# A minibinder against a DUF7832 protein

A methionine near the end of a helix marked the binding site on the target, a DUF7832 domain-containing protein from Gammaproteobacteria. The binder was a helical miniprotein of 65 residues. All structures and binding effects here were computed, not observed in experiments.

Target sequence: MSKTYAKLQLHGEDRNAEKLGAYIAWLIANDLMSDYQIKVCGADIAMVRMQAMTGPAFLTTVLDGEFKQSQLNDLGQLFSEHYFMTDKYTEDYGSCQYEGDDEWHRFDELSPKISAAFRLWKQPATKKGMAKIIQFPFGKKR

Starting binder: MSYAERVRRIRSFEELLELFEEVLYGRRGSEEVLEEVERDGRSGDNRRHRRQVDALEFLIEIYAQ

Structure prediction before any mutation:
């Protein structure tokens, strides 16, 4: 059946509602949810798109705390397996400076990072190779 | 009041749904409403307004078409 990418953890050091919810809000904003998920919870998805509901709230109340492969369309699955299911999302999430409790302020800082990773991942392999070659080896001189 | 002006005044999801239902069951076609609302949304730099236009477009795409 559908594999589980992550489950909501509400308490303790493994608490992940904000991290997981923010990614899901990005997926919703970028049209990566499955047709089935749109059909059964389209109104809630619209709420998230207009920022009337947060990603953590959507995860908790609409997805019943479970982020699954079947909730995404094919492109969303491929990207999530490349990005979310590896260290890449955790690195981008951890690089954010905002430490407050405003989910949409956090999203404003985080969303561009996810979008940049998505654009890089979608590039033809030749362009990805060119980007690596162009990277200067001198560290922070620029 | 135009649909574009009504979208600008929306402050809650319930108000968005009321407008959507009028489009769904009203006499104007959803394409005509979308063109008006998109034209207004593209001319402004209010991020909240653009999100409201986006949410309305989303609902129309999945329920009216």
């Amino acid at each position: 059946m559908s594999k589980t990418y992550a489950k909501l953890q509400l308490h303790g050091e493994d608490r992940n509602a904000e991290k997981l919810g923010a990614y899901i809000a990005w997926l919703i904003a970028n049209d990566l949810m499955s047709d089935y998920q749109i059909k059964v919870c389209g109104a809630d998805i619209a709420m998230v798109r207009m920022q009337a509901m947060t990603g953590p709230a959507f995860l908790t109340t609409v997805l019943d705390g479970e982020f699954k492969q079947s909730q995404l369309n094919d492109l969303g699955q491929l990207f999530s397996e490349h990005y979310f299911m590896t260290d890449k999302y955790t690195e981008d999430y951890g690089s954010c400076q905002y430490e407050g409790d405003d989910e949409w302020h956090r999203f404003d800082e985080l969303s561009p990072k996810i979008s940049a990773a998505f654009r890089l991942w979608k590039q033809p392999a030749t362009k990805k190779g060119m980007a690596k070659i162009i990277q200067f080896p001198f560290g922070k001189k620029r | 009041m135009s649909y574009a002006e009504r979208v600008r005044r929306i402050r809650s999801f319930e108000e968005l749904l009321e407008l959507f239902e009028e489009v769904l069951y009203g006499r104007r076609g959803s394409e005509e409403v979308l063109e008006e609302v998109e034209r207004d949304g593209r001319s402004g730099d209010n991020r909240r307004h653009r999100r409201q236009v986006d949410a309305l477009e989303f609902l129309i795409e999945i329920y009216a078409q």

That methionine, M50, followed a helical stretch containing the target's small G42, A43 and A46, which the binder covered with helices 1 and 3. Every mutation was made in the binder, on the best design up to that point, called the parent sequence.

## 1. Q52N+D54S+Y63F

Binder D54 formed a salt bridge with target R49, while Q52 grazed the target's M50 and Y63 its I38, K39, G42 and A43. The predicted effect was that binding got neither stronger nor weaker, so the parent sequence stayed. N52 still grazed M50 and F63 made no lasting contact. S54 hydrogen-bonded to R49, backbone included, perhaps compensating for the salt bridge.

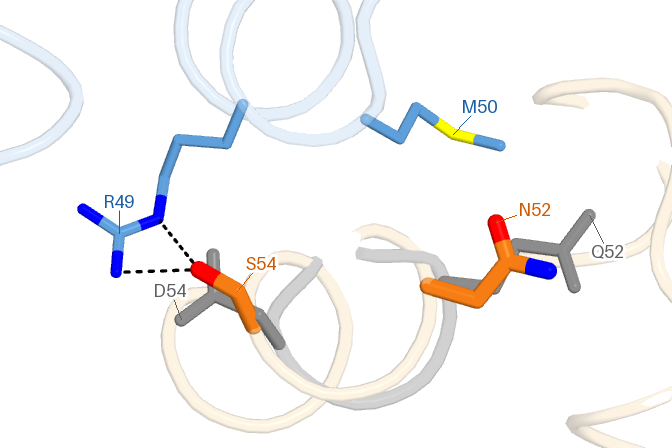
D54S and Q52N beside target R49 and M50, with old side chains gray, new ones orange and target residues blue. Here and below, any dashes link polar atoms that lie close in one sampled model; some don't hold up in repeat predictions, and the text doesn't count them.

## 2. F13Q+A55V

Binder F13 lay across target A43, A46, M47 and M50, and A55 sat against M50. Predicted binding was severely impaired, with no reliable pose. Glutamine probably covered this nonpolar patch poorly, and valine may have crowded M50.

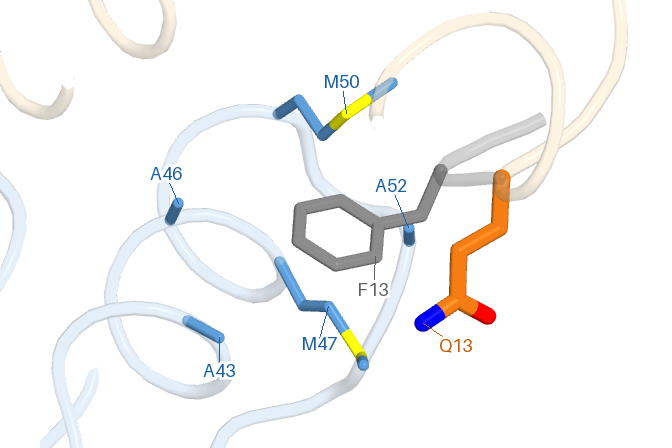
F13Q laid onto the parent's pose, with target A43, A46, M47 and M50.

## 3. R47F+A55V+L59D

Binder R47 paired with target D108, A55 touched M50, and L59 rested on A46. The mutations yielded a binder expected to grip far less firmly than the parent sequence. Its placement was uncertain, but burying aspartate against an alanine methyl group would plausibly be costly.

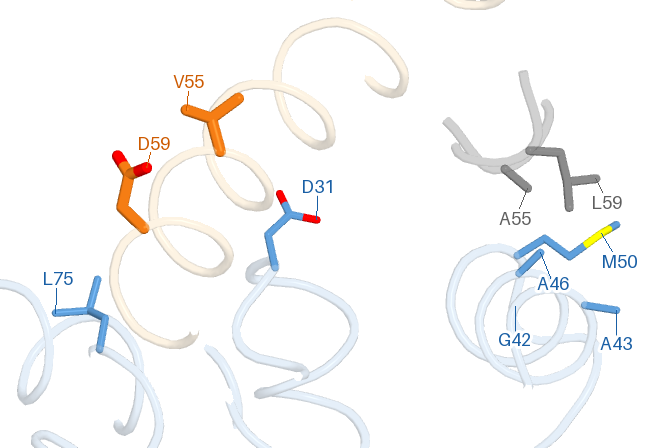
L59D and A55V on the parent's pose, near target A43, A46 and M50.

## 4. F58Y+L59V

Binder F58 covered target G42, I45, A46 and R49, while L59 also met A46. The variant's modelled binding fell far short of the parent sequence's, and no convincing complex emerged. Though conservative, the mutations may have buried an unpaired hydroxyl or left a gap over A46.

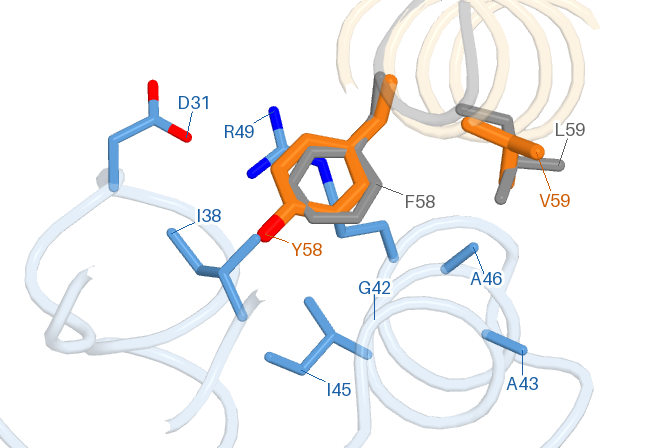
F58Y and L59V with target G42, I45, A46 and R49.

## 5. R47E+F58H+L59D

Binder R47 bridged to target D108, and F58 and L59 shared target A46. Once mutated, the binder was predicted to hold on far more loosely, with no settled position. Polar side chains probably suited this hydrophobic surface badly.

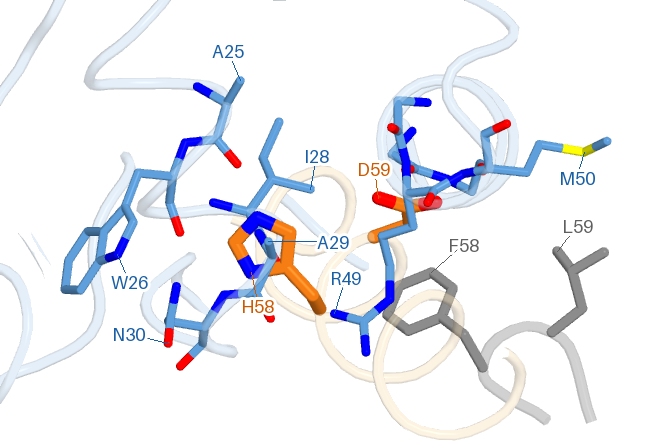
F58H and L59D on the parent's pose, with target I45, A46, R49 and M50.

## 6. S12T+V53L

Binder S12 only brushed target M50, and V53 had no regular partner on the target. According to the prediction, the variant bound worse than the parent sequence. It lacked a dependable pose, and such sparse original contacts did not explain why.

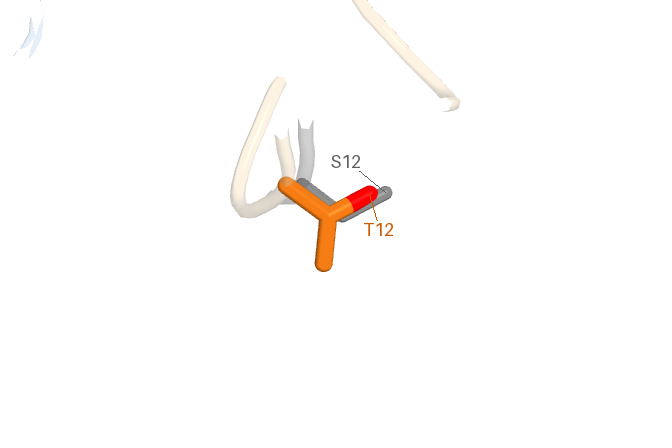
S12T, with no target residue close enough to draw.

## 7. S12N+E15D

In binder helix 1, S12 skimmed target M50 and E15 made no steady contact. The expected effect was little change in binding, and the parent sequence was retained. N12 and D15 behaved like their predecessors, suggesting that this edge tolerated similar polar residues.

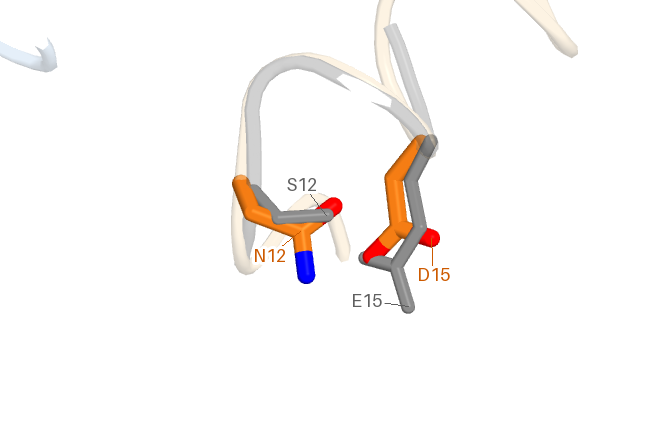
S12N and E15D, with no target residue near enough to show.

## 8. F13N+R51Y

Both binder residues leaned on target M50, with F13 also reaching A43, A46 and M47, and R51 reaching Q51. Computed binding was greatly impaired and the pose unresolved. As with glutamine earlier, a small amide seemed a poor substitute for the ring at 13, though R51Y could also have contributed.

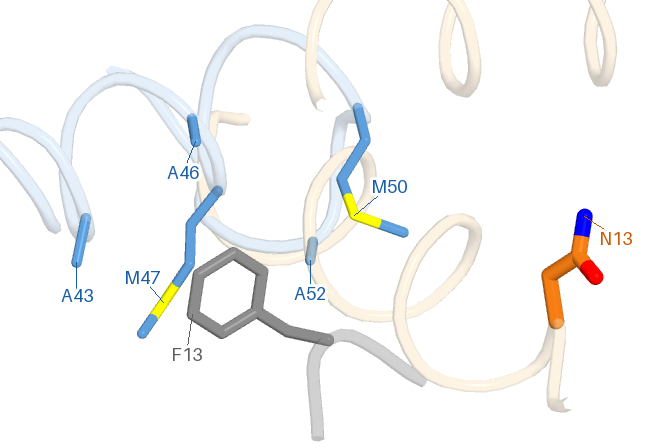
F13N on the parent's pose, facing target A43, A46, M47 and M50.

## 9. V7A+S30A+R48A

These binder residues, one per helix, had no persistent target contacts. The mutations yielded a binder predicted to grip much less firmly, without a trustworthy pose. Interface contacts could not account for this; an effect on the binder's own fold was one possibility.

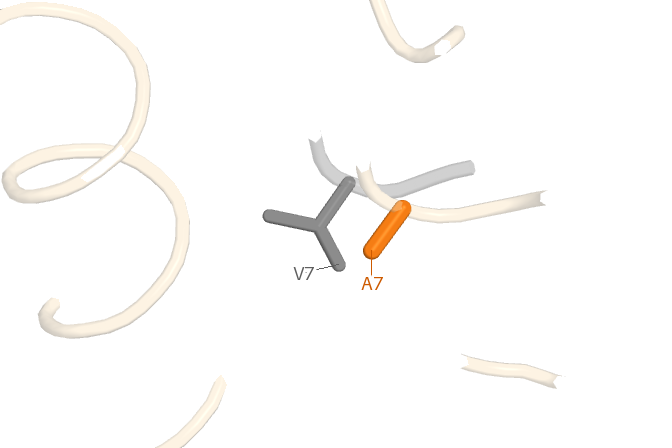
V7A, with no target residue within drawing range.

## 10. R51Y+D54Y+I62W

Binder R51 lay along target M50 and Q51, D54 paired with R49, and I62 met I38. In the model, the variant greatly underperformed the parent sequence and found no clear pose. Three bulky rings may have kept the helices apart, besides removing the salt bridge.

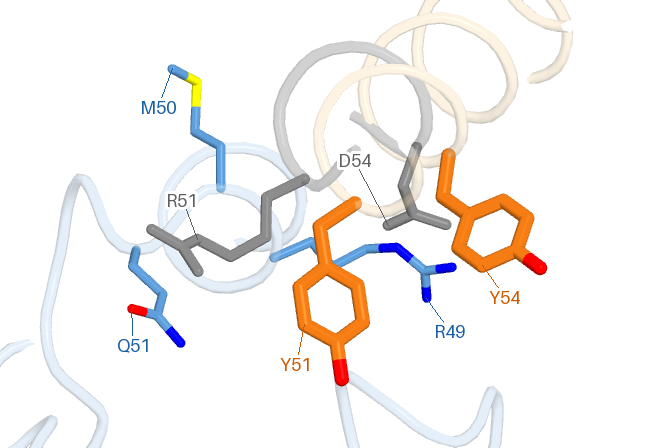
R51Y and D54Y on the parent's pose, beside target R49, M50 and Q51.

## 11. A55F+L59F

Binder A55 and L59, one turn apart, contacted target M50 and A46 respectively. With both replaced, the expected grip was far looser and the placement uncertain. The surface remained hydrophobic, so size or shape was the likelier problem.

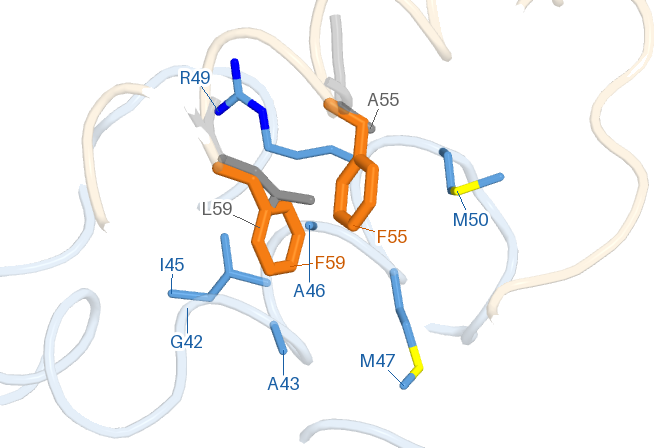
A55F and L59F on the parent's pose, against target A43, A46 and M50.

## 12. Q52L+D54S

Binder Q52 lightly touched target M50, and D54 paired with R49. According to the prediction, the variant bound worse than the parent sequence, with no secure pose. Design 1 had tolerated D54S, which cast suspicion on leucine, although that design also carried Y63F.

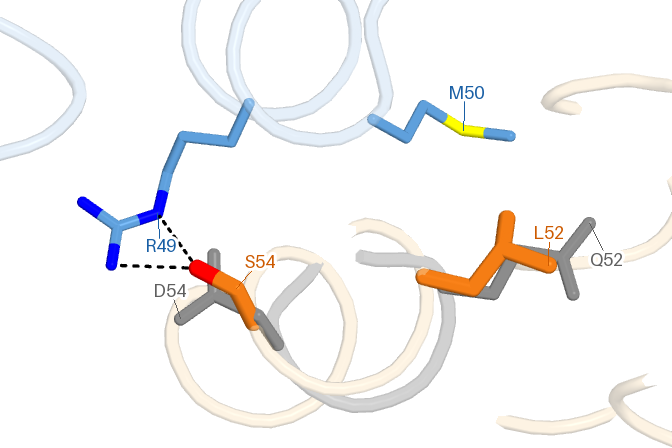
D54S and Q52L near target R49 and M50.

## 13. R48E+Q52V

Binder R48 had no lasting target contact, and Q52 just reached target M50. Binding was predicted to get much stronger, and this design became the parent sequence. The contacts offered no explanation: E48 gained none and V52 still only grazed M50. Glutamate may have steadied helix 3 by easing repulsion among its clustered arginines, but neither mutation was tested alone.

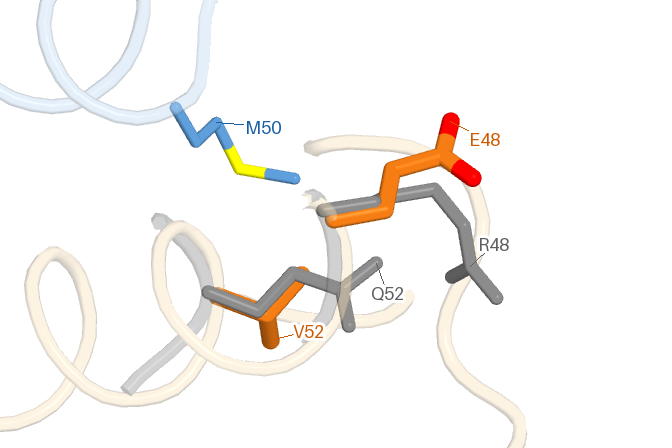
Q52V and R48E with target M50.

## 14. R51Q+D54Y+A55L

Binder R51 and A55 flanked target M50, R51 also touched Q51, and D54 engaged R49. Predicted binding was badly impaired, leaving no credible pose. Leucine may have overfilled the space at 55, while tyrosine gave up the charge pairing with R49.

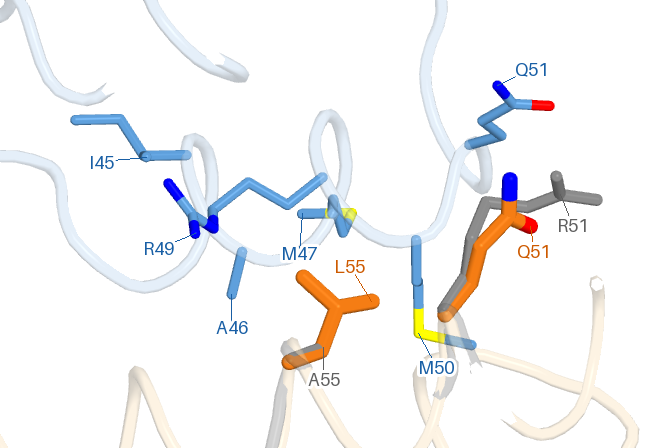
R51Q and A55L on the parent's pose, around target R49, M50 and Q51.

## 15. R47A+R50E+E57R

Binder R47 formed a salt bridge with target D108, whereas binder R50 and E57 had no steady target partners. The mutations yielded a binder expected to grip more firmly, and all three were carried forward. None of the new residues held a target contact, so the D108 bridge appeared dispensable. Shifting positive charge away from the start of helix 3 may have stabilized it by complementing the helix dipole.

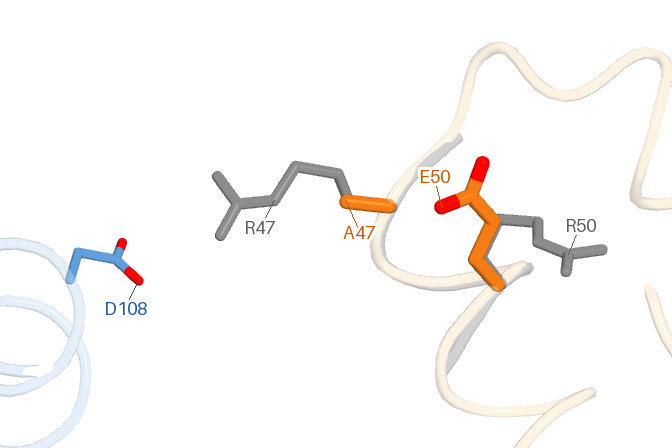
R47A and R50E with target D108.

## 16. S12M+R51N

Binder S12 brushed target M50, while R51 lay against both M50 and Q51. The variant's computed binding was far below the parent sequence's. M12 and N51 both packed against M50, but position 51 lost target Q51 and binder L16 lost M50. Binder R9 gained packing and hydrogen bonds with Q51. These additions apparently did not offset the losses, perhaps because asparagine lacked arginine's reach.

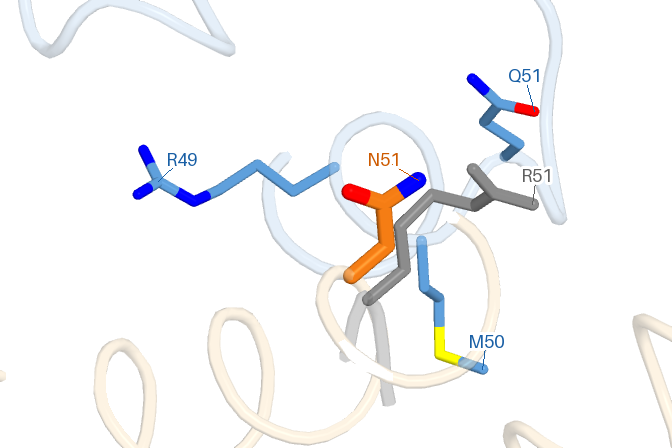
R51N beside target R49, M50 and Q51.

## 17. S12K+I62V

Binder S12 made glancing contact with target M50, and I62 rested on I38. Once mutated, the binder was predicted to grip more tightly, and it became the parent sequence. K12 packed against M50, while V62 met I38 and K39 and formed a backbone hydrogen bond with K39. Binder R9 touched target A52 and hydrogen-bonded to the backbone of Q51, as Y63 did to that of K39; L16 left M50. The smaller valine may have let helix 3 settle closer, with lysine's long chain covering the methionine.

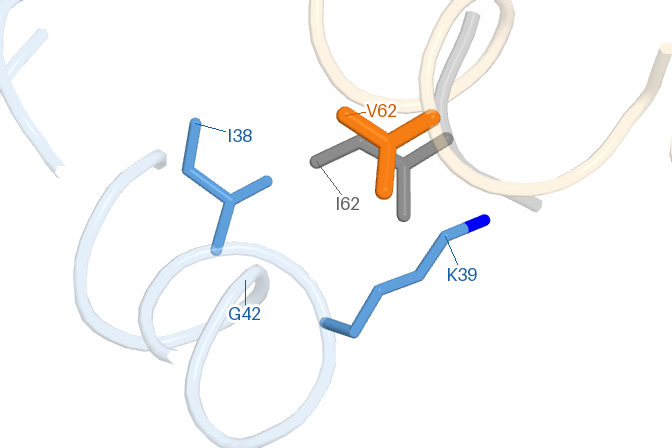
I62V with target I38, K39 and G42.

## 18. K12N+Q65N

Binder K12 lay against target M50, and the terminal Q65 had no stable contact. According to the prediction, the variant bound worse than the parent sequence. N12 merely grazed M50, R9 lost its hold on target Q51 and A52, and V62 lost its hydrogen bond to K39. Binder L16 and V52 packed onto M50 instead, and Y63 hydrogen-bonded to the backbone of target A43. Asparagine had matched serine in design 7, so losing lysine's length was a plausible cause.

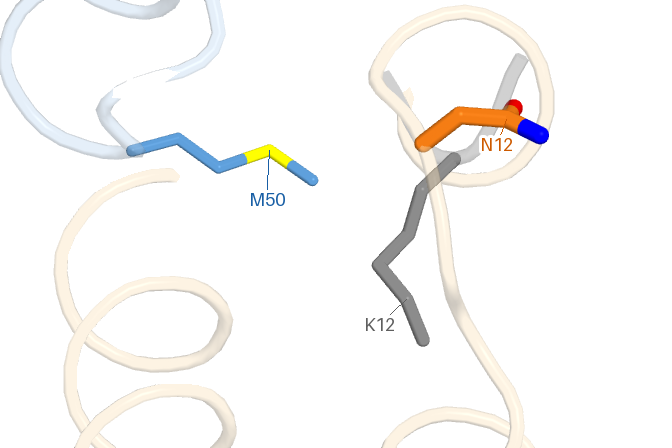
K12N beside target M50.

## 19. R51A+A55Y

Binder R51 and A55 both pressed on target M50, with R51 extending to Q51. The predicted effect was that binding got far weaker, and no reliable pose was found. Alanine probably left M50 less covered, while tyrosine, like other enlargements at 55, may have lacked room.

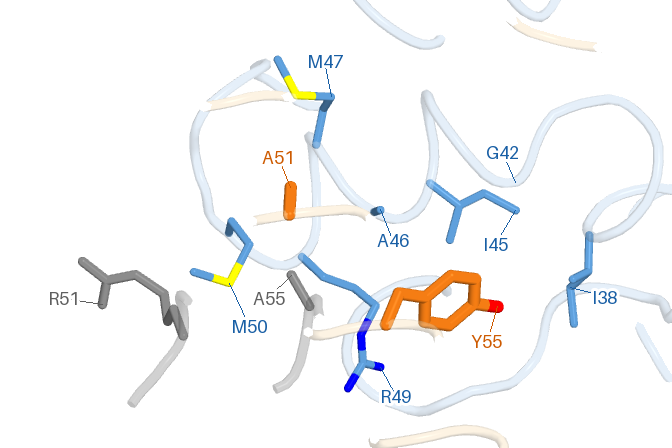
A55Y and R51A with target A46, M47, R49 and M50.

## The resulting binder and what the site favored

Design 17 was the best overall, with a confidently modelled interface and far better predicted binding than the start. It carried S12K+R47A+R48E+R50E+Q52V+E57R+I62V.

Final binder: MSYAERVRRIRKFEELLELFEEVLYGRRGSEEVLEEVERDGRSGDNAEHERVVDALRFLIEVYAQ

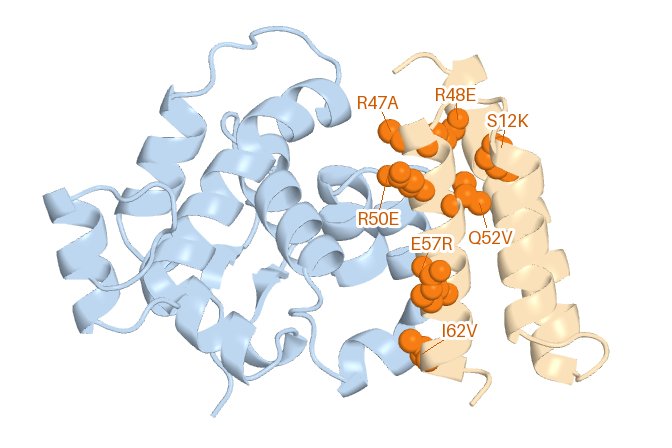
The whole final complex, target pale blue and binder pale orange, with side chains that differ from the start as orange spheres.

The predictions favored a close-fitting hydrophobic core: binder F13 over target A43, A46, M47 and M50, F58 along I38, G42, I45, A46 and R49, L59 on A46, and a small A55 against M50. Every design that altered this core fared far worse, although each carried several mutations.

At the rim, they favored long K12 and R51 side chains against target M50, and aspartate at 54 facing R49, with serine tolerated in one combination. A compact V62 and hydrogen bonds from binder R9 and Y63 to the target backbone completed the interface. Less positive charge early in helix 3, together with V52, accompanied predicted gains, and the bridge to target D108 was unnecessary. The changes to avoid were polar replacements at 13, 58 or 59, reshaping 59, enlarging 55, and giving up the arginine at 51.